The target is a DUF7344 domain-containing protein from Halostella.

Target sequence: MANDSGSPTVMCSEESDVSNVLDTTFELLARERRRTVLYCLRASDGQLSLSELADRVAEREAAESAPDDDQQETAISLSQVHLPKLADAGVIEYDRQEQLVEHEGDPFVETFLDWADKIEG

Starting minibinder: SDEEFERFLNGLPLKTQIGELSLFIAILAEKLRKVRDPARRRRIRRNITLFTRYLRRAIRAKAAQQ

Backbone model:
Amino acid sequence: MANDSGSPTVMCSEESDVSNVLDTTFELLARERRRTVLYCLRASDGQLSLSELADRVAEREAAESAPDDDQQETAISLSQVHLPKLADAGVIEYDRQEQLVEHEGDPFVETFLDWADKIEG
Amino acid sequence: SDEEFERFLNGLPLKTQIGELSLFIAILAEKLRKVRDPARRRRIRRNITLFTRYLRRAIRAKAAQQ
């Protein structure tokens, strides 16, 4: 019982593990561009090429505010920063070799996005 | 609807409720800085007020568990 990282540590570890997962998920979804990526994938049967995803993200961002990046700049940011983070978290599948992006459908993330989309809309 | 959101929220662990509500409030606060239309601003403020109430309730409930 006293272990050890067993009983009381299991409760602390479980709370700590859940807290770390939640913190990582919230940090991931706090970035507007990453939410926009997921909205685009959900709207499109869940699979897009990097080029098409960048087009859609850039278009949505331009509709929301003054344009910042063109399609090429957006594609670079997605491929080097955002898609790897989303893939590491298991939220998407990102095939860098084929340059394909696919939605994974994590239930917690999906439910959050349903509400975030309504709130932001 | 607000009822659907509240049901969804209440089904989550209190720590998760606090995290999600904090994130939604942050998203709305940033949107309020950009939006100029008075009707949209009013809706955003209303949602911030509502989610803040839910957040305070969740924090108090979590504290009561200890």
């Amino acid at each position: 019982m006293a272990n050890d990282s067993g009983s009381p540590t299991v409760m602390c570890s479980e709370e700590s593990d859940v807290s770390n997962v939640l913190d990582t998920t919230f940090e991931l979804l706090a970035r507007e561009r990453r939410r926009t990526v997921l909205y685009c994938l959900r709207a499109s049967d869940g699979q897009l090429s990097l080029s098409e995803l960048a087009d859609r993200v850039a278009e949505r961002e331009a509709a929301e505010s003054a344009p910042d990046d063109d399609q090429q700049e957006t594609a670079i940011s997605l491929s080097q920063v955002h898609l790897p983070k989303l893939a590491d978290a298991g939220v998407i599948e990102y095939d860098r070799q084929e340059q394909l992006v696919e939605h994974e459908g994590d239930p917690f993330v999906e439910t959050f996005l349903d509400w975030a989309d309504k709130i932001e809309g | 609807s607000d009822e659907e959101f509240e049901r969804f929220l209440n089904g989550l662990p209190l720590k998760t409720q606090i995290g999600e509500l904090s994130l939604f409030i942050a998203i709305l606060a940033e949107k309020l800085r950009k939006v100029r239309d008075p009707a949209r601003r009013r809706r955003i403020r209303r949602n911030i007020t509502l989610f803040t109430r839910y957040l305070r309730r969740a924090i108090r409930a979590k504290a009561a568990q200890q």

All structures and binding outcomes here come from predictions of the interface, and none has been checked by experiment.

The first variant carries L23K and F24L in the binder's second helix, where Leu23 rests against target Phe26, Ala30 and Phe112, and Phe24 against target Phe112, Trp115, Ala116 and Ile119. Predicted affinity is far lower than for the starting design, which remains the template for further mutations. No reliable bound structure emerges. Burying a charge and shrinking an aromatic side chain could both be costly on such a nonpolar surface.

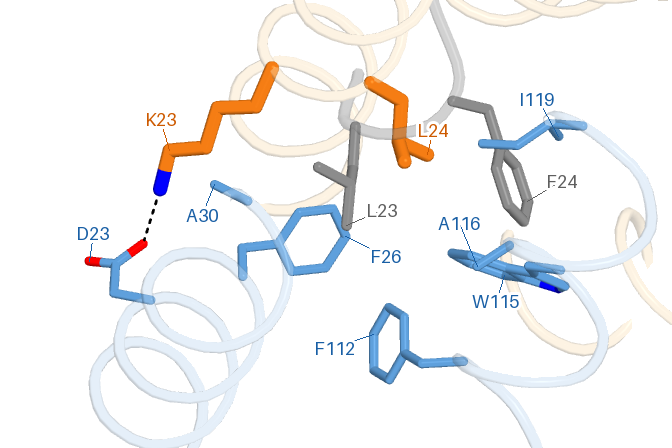
L23K and F24L near target Phe26, Phe112 and Trp115, with old side chains in gray, new ones in orange and target residues in blue. These views use one predicted model apiece and draw its polar contacts as dashes; the discussion ignores those that don't recur across predictions.

In the same helix, G19M replaces a glycine that only grazes target Phe26, while F24H changes the ring lying against target Trp115 and its neighbors. The pair is predicted to destabilize the complex severely, leaving the binder's placement uncertain. Histidine may be too polar here, or methionine too bulky.

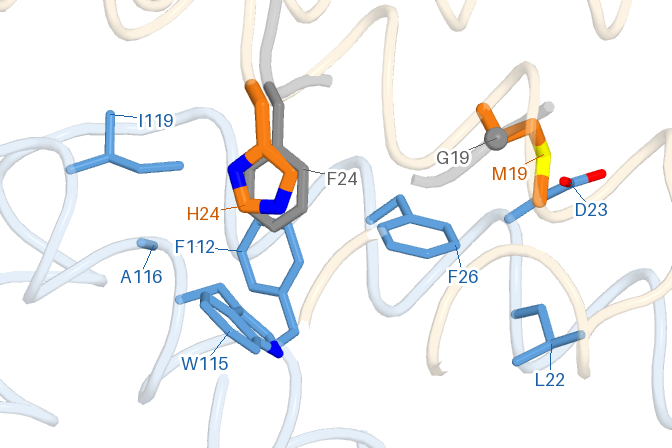
G19M and F24H beside target Phe26, Phe112, Trp115 and Ile119.

F8P alters the first helix, where Phe8 touches target Thr111 and Trp115. Predicted affinity decreases, and there is no dependable model of the new contacts. Proline removes the aromatic ring and, lacking a backbone NH, probably disturbs the helix too.

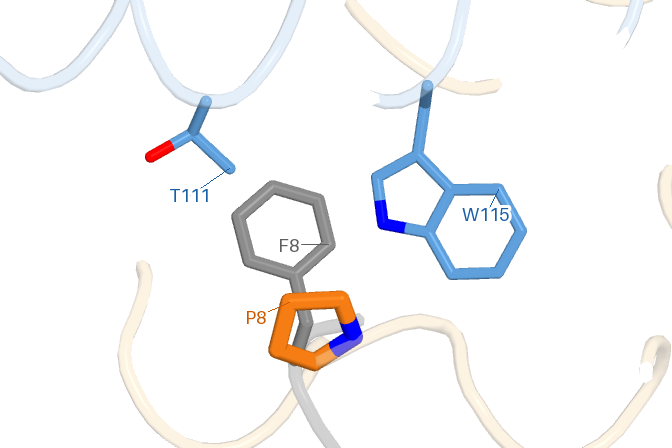
F8P next to target Thr111 and Trp115.

The next variant combines F5D and E20R. Phe5, in the first helix, leans on target Trp115, and Glu20, in the second, on target Phe26 and Phe112. Predicted affinity drops sharply, with no clear binding mode. Aspartate is a poor substitute for a ring, and arginine may crowd the target's phenylalanines, but their effects cannot be separated.

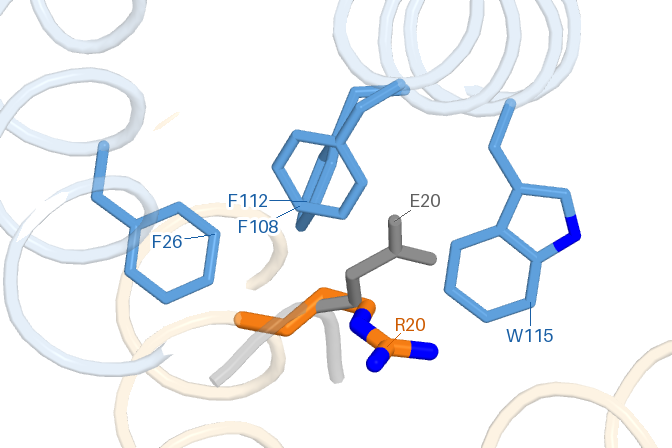
E20R among target Phe26, Phe108 and Phe112.

I27L swaps one isomer for another in the second helix, where Ile27 lies against target Arg35 and Glu120. This is predicted to destabilize the complex greatly, and the binder no longer settles into a trustworthy position. Since size and hydrophobicity hardly change, the site seems sensitive to shape: isoleucine branches closer to the backbone than leucine.

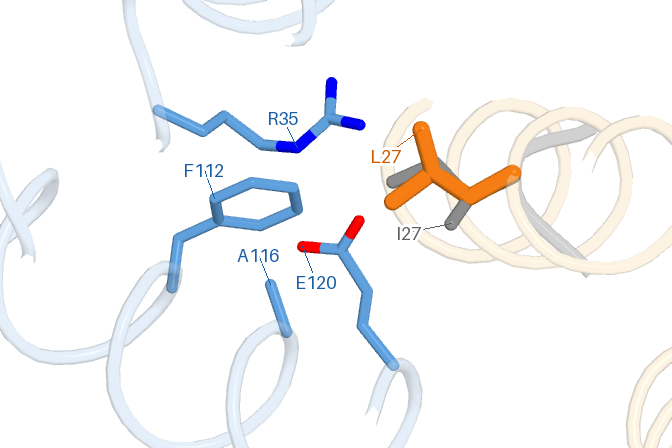
I27L with target Arg35, Ala116 and Glu120.

S22E changes a second-helix serine that has no consistent contact with the target. Predicted affinity is much higher, and this variant becomes the template. Glu22 makes no lasting contact either, so the gain has no direct explanation at the interface. Glutamate favors helices more than serine does and may steady the binder's fold.

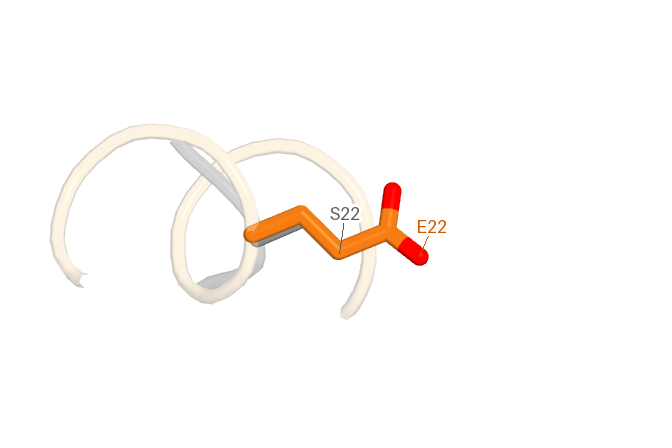
S22E, with no target residue near enough to be shown.

In the new template, Arg40 of the third helix hydrogen-bonds to the backbone of target Glu120. With R40L, predicted affinity decreases steeply. Leucine's side chain cannot form that bond and finds no other partner, suggesting that arginine helps tether the target's C-terminal end.

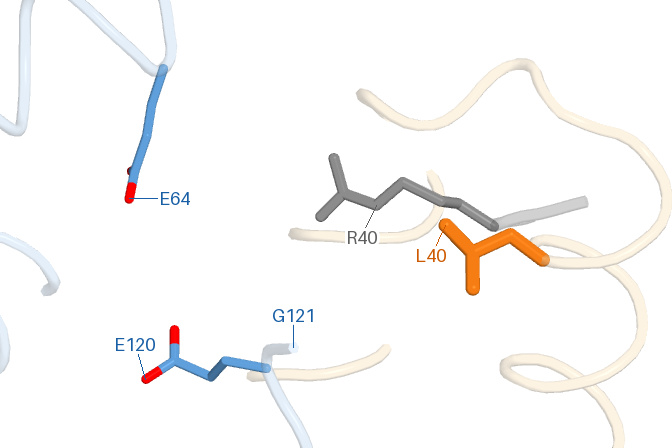
R40L near target Glu64, Glu120 and Gly121.

E20L puts a hydrophobic residue where Glu20 meets target Phe26, Phe108 and Phe112. Predicted affinity is essentially unchanged, and the mutation is not kept. Leu20 still touches target Phe26 and Phe112, but both it and binder Thr16 lose target Phe108, perhaps offsetting any benefit of removing the charge.

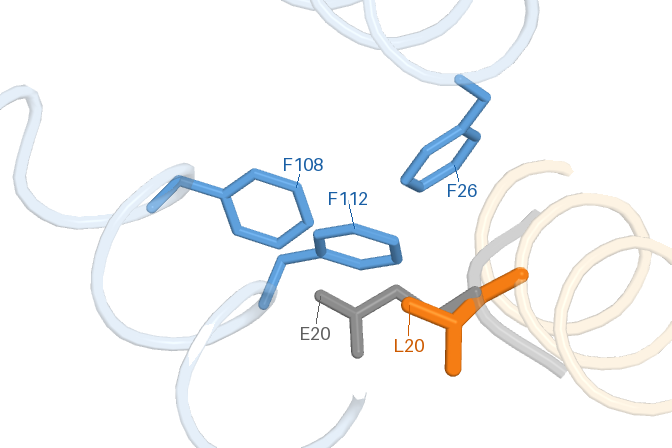
E20L facing target Phe26, Phe108 and Phe112.

K15L and I44M come together. Lys15, in the second helix, touches and hydrogen-bonds to target Ser19, while Ile44, in the third, has no regular target partner. The pair is predicted to stabilize the complex, and both mutations join the template. Leu15 gives up the serine contact, but Met44 reaches target Glu120. Elsewhere, binder Arg43 gains a hydrogen bond to the backbone of target Gly121, and binder Leu23 loses target Leu29. A better hold on the target's C-terminus may outweigh the losses, though neither mutation is tested alone.

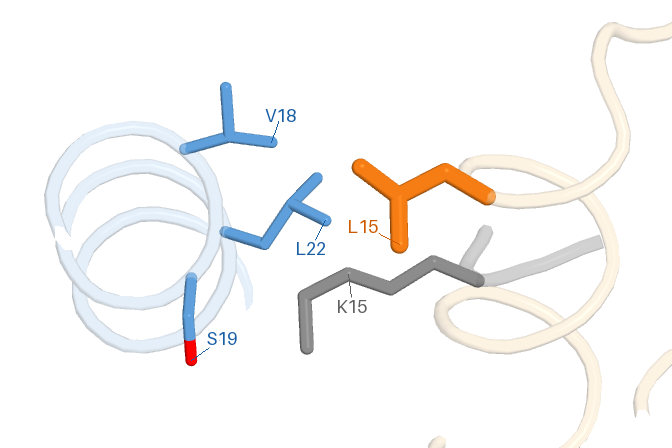
K15L beside target Val18, Ser19 and Leu22.

E20A trims the glutamate now lying against target Phe108 and Phe112, and K62Y replaces a third-helix lysine that does not engage the target. Predicted affinity increases, so both are carried forward. Ala20 touches target Phe26 and Phe112, while Tyr62 stays out of contact. Target Phe112 trades binder Leu23 and Phe24 for binder Phe8 and Leu12. Binder Leu23 also regains target Leu29, and binder Thr16 loses target Phe108. The small alanine may let the surfaces repack, although an indirect contribution from the tyrosine is possible.

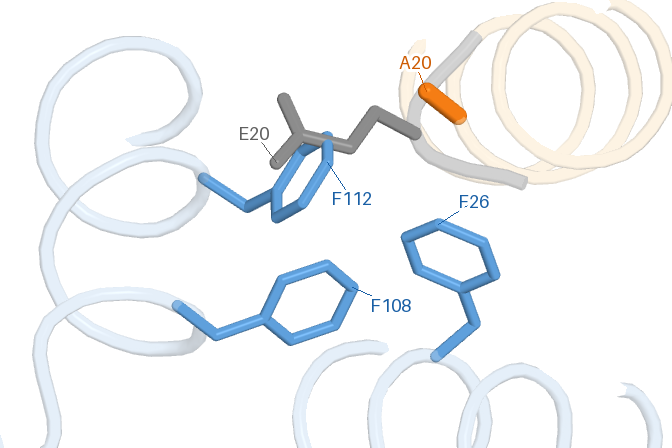
E20A amid target Phe26, Phe108 and Phe112.

Another variant pairs L23H with R40F. Leu23 sits against target Phe26, Leu29 and Ala30, and Arg40 now bonds to the backbone of target Glu120 and Gly121. Predicted affinity is far lower. His23 keeps the leucine's partners, adds target Phe112 and even hydrogen-bonds to the backbone of target Phe26. Phe40, however, merely rests on target Glu120, which binder Met44 no longer reaches. Losing the arginine's bonds fits the R40L result, and burying a polar histidine may add to the cost.

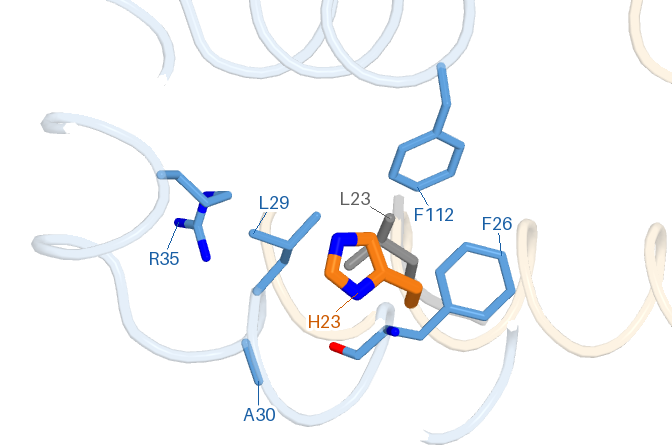
L23H near target Phe26, Leu29, Ala30 and Phe112.

F5R replaces a ring that touches target Trp115, while R40E reverses the charge of the arginine bonded to the target's C-terminal backbone. Together they are predicted to destabilize the complex strongly. Arg5 still meets the tryptophan, but Glu40 disengages, and the losses elsewhere include a salt bridge from binder Lys31 to target Glu32. The target's acidic end plausibly repels the new glutamate.

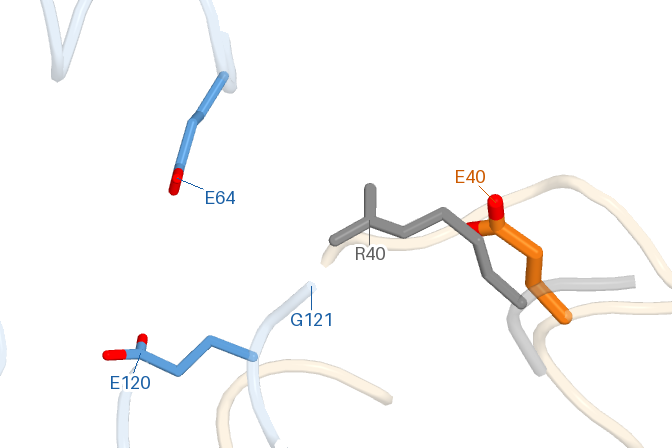
R40E with target Glu64, Glu120 and Gly121.

A20P changes the alanine that contacts target Phe26 and Phe112. A large decrease in predicted affinity follows. Pro20 keeps both partners, and only the contact between binder Leu12 and target Phe112 disappears. That explains little, so strain from proline within the helix is the likelier cause.

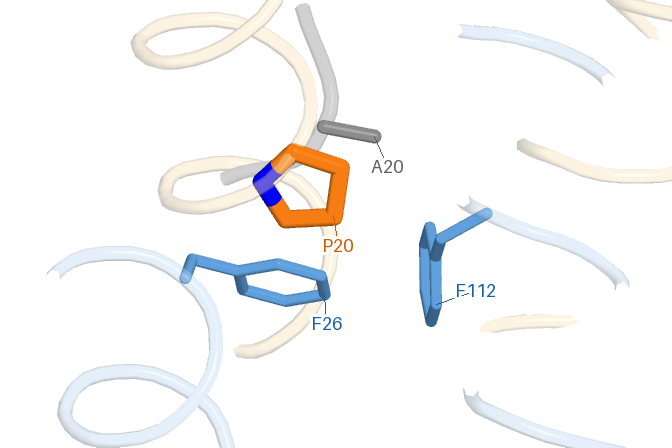
A20P against target Phe26 and Phe112.

Next come T16N, at a second-helix threonine touching target Leu22, and R43E, at a third-helix arginine bonded to the backbone of target Ile119 and Gly121. Predicted affinity is much lower. Asn16 preserves its contact, but Glu43 makes none, and binder Leu12 and Met44 lose their target partners. Glutamate's side chain cannot donate hydrogen bonds to backbone oxygens as arginine's can, which may account for part of the decline.

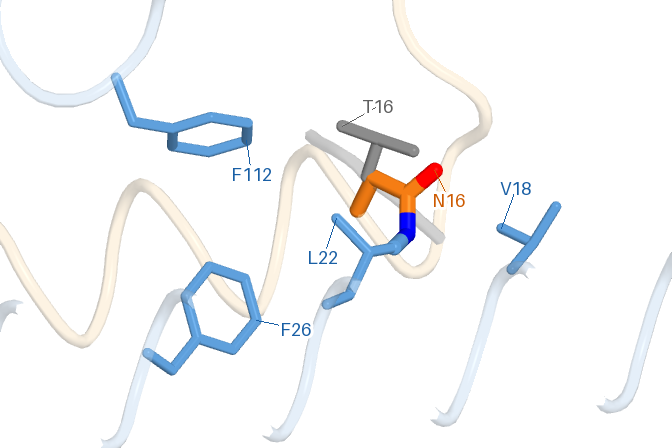
T16N near target Val18, Leu22 and Phe26.

I27V shortens the side chain lying on target Arg35 and Glu120, and R40L removes the arginine bonded to target Glu120 and Gly121. This variant has lower predicted affinity. Val27 retains its contacts, Leu40 has none, and binder Arg43 loses its bond to target Gly121. R40L was harmful alone in an earlier template, so the valine need not be responsible.

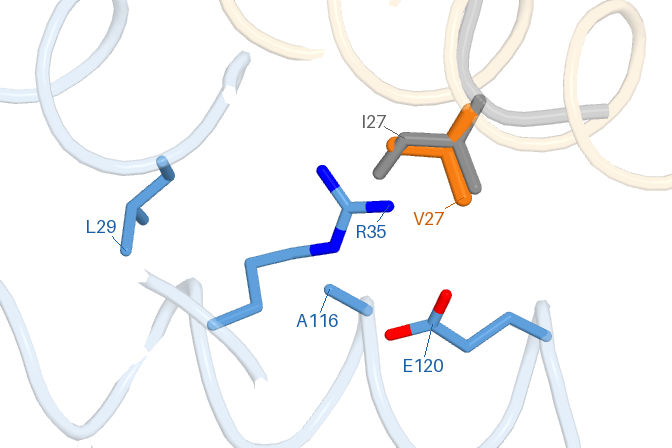
I27V beside target Leu29, Arg35 and Glu120.

T16F enlarges the residue touching target Leu22, while I27Q puts a polar side chain by target Arg35 and Glu120. The combination is predicted to destabilize the complex substantially. Phe16 extends to target Phe26 and Phe108, and Gln27 keeps the isoleucine's partners, but target Phe112 shifts from binder Phe8 and Leu12 back to binder Leu23 and Phe24. The added ring may upset the packing, or glutamine may fit poorly where isoleucine sat.

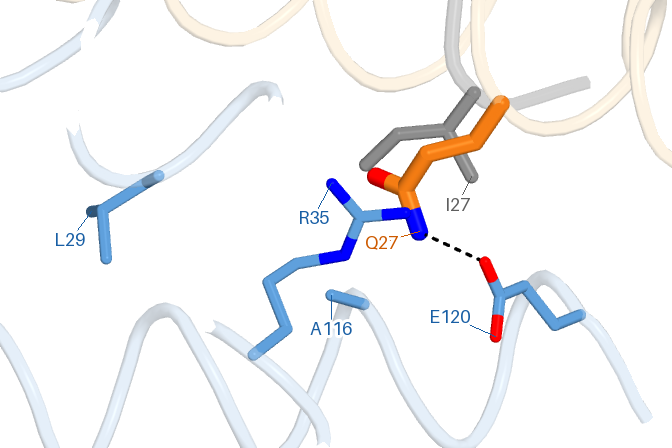
I27Q with target Leu29, Arg35 and Glu120.

L28W and E30W place tryptophans in the second helix, where Leu28 touches target Ile119 and Glu30 sits near the like-charged target Glu32. Predicted affinity decreases dramatically, and no convincing complex forms in the model. Any relief from charge repulsion is apparently outweighed, perhaps by the bulk of the new rings.

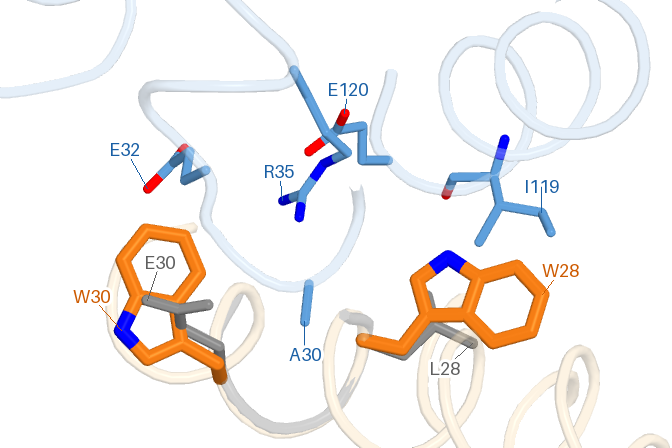
L28W and E30W overlaid on the template's pose, near target Glu32, Arg35 and Ile119.

A20S and I27T introduce hydroxyl groups where Ala20 meets target Phe26 and Phe112, and where Ile27 meets target Arg35 and Glu120. The result is far lower predicted affinity, with the bound arrangement unresolved. Hydroxyls are costly to bury without a partner, and both new residues are weaker helix formers, so either mutation could contribute.

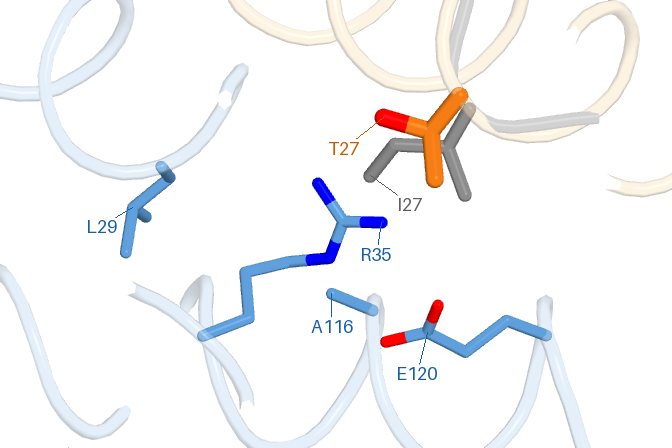
I27T superimposed on the template's pose, with target Arg35, Ala116 and Glu120.

F5R and L28R replace the hydrophobic residues touching target Trp115 and Ile119, respectively. They are predicted to destabilize the complex heavily, and the binder cannot be placed with confidence. Although the target is acidic overall, these spots are nonpolar and probably suit a positive charge poorly.

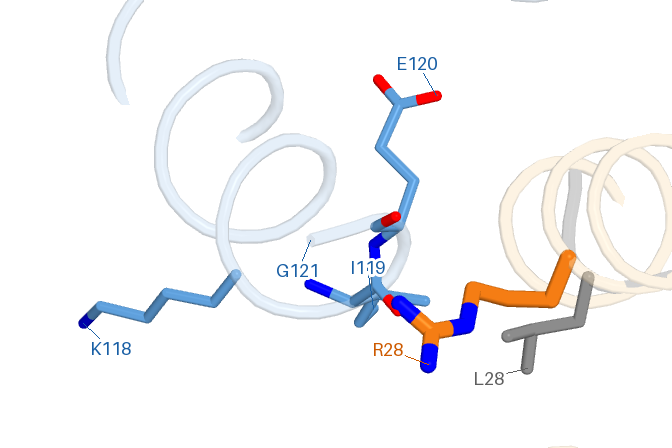
L28R laid onto the template's pose, beside target Lys118, Ile119 and Glu120.

The best design overall carries K15L, E20A, S22E, I44M and K62Y. Its interface is modelled with confidence, and its predicted affinity is far higher than that of the starting design.

Final sequence: SDEEFERFLNGLPLLTQIGALELFIAILAEKLRKVRDPARRRRMRRNITLFTRYLRRAIRAYAAQQ

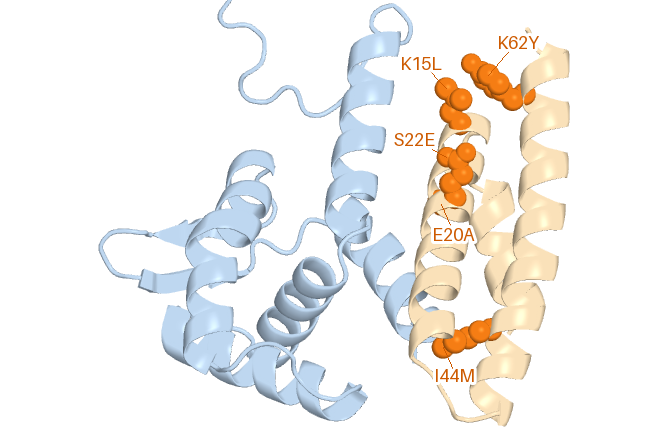
The final complex, with the target in pale blue, the binder in pale orange and the side chains that differ from the start as orange spheres.

For this target, the predictions favor a hydrophobic binder face bordered by positive charges. Binder Phe5, Phe8, Leu12, Leu23, Phe24, Leu28 and Phe51 cover the nonpolar surface around target Phe26, Phe112, Trp115 and Ile119. Binder position 20 does well with a small alanine, though leucine and glutamate are accommodated, and position 27 strongly prefers isoleucine to leucine. Glutamate is favored over serine at position 22, even without a steady target contact.

At the border, the predictions favor arginines at binder positions 40 and 43, which hydrogen-bond to the target's C-terminal backbone, with Met44 packed alongside. The evidence is firmest for Arg40. Binder Lys31 pairs with target Glu32, Glu64 and Glu120, and binder Lys34 with target Glu32, although neither lysine is tested by mutation.

The clearest things to avoid are proline in the contacting helices and the loss of binder Arg40. Variants that add polar or charged residues to the hydrophobic face, or tryptophans at positions 28 and 30, also have lower predicted affinity, though those lessons rest on paired mutations.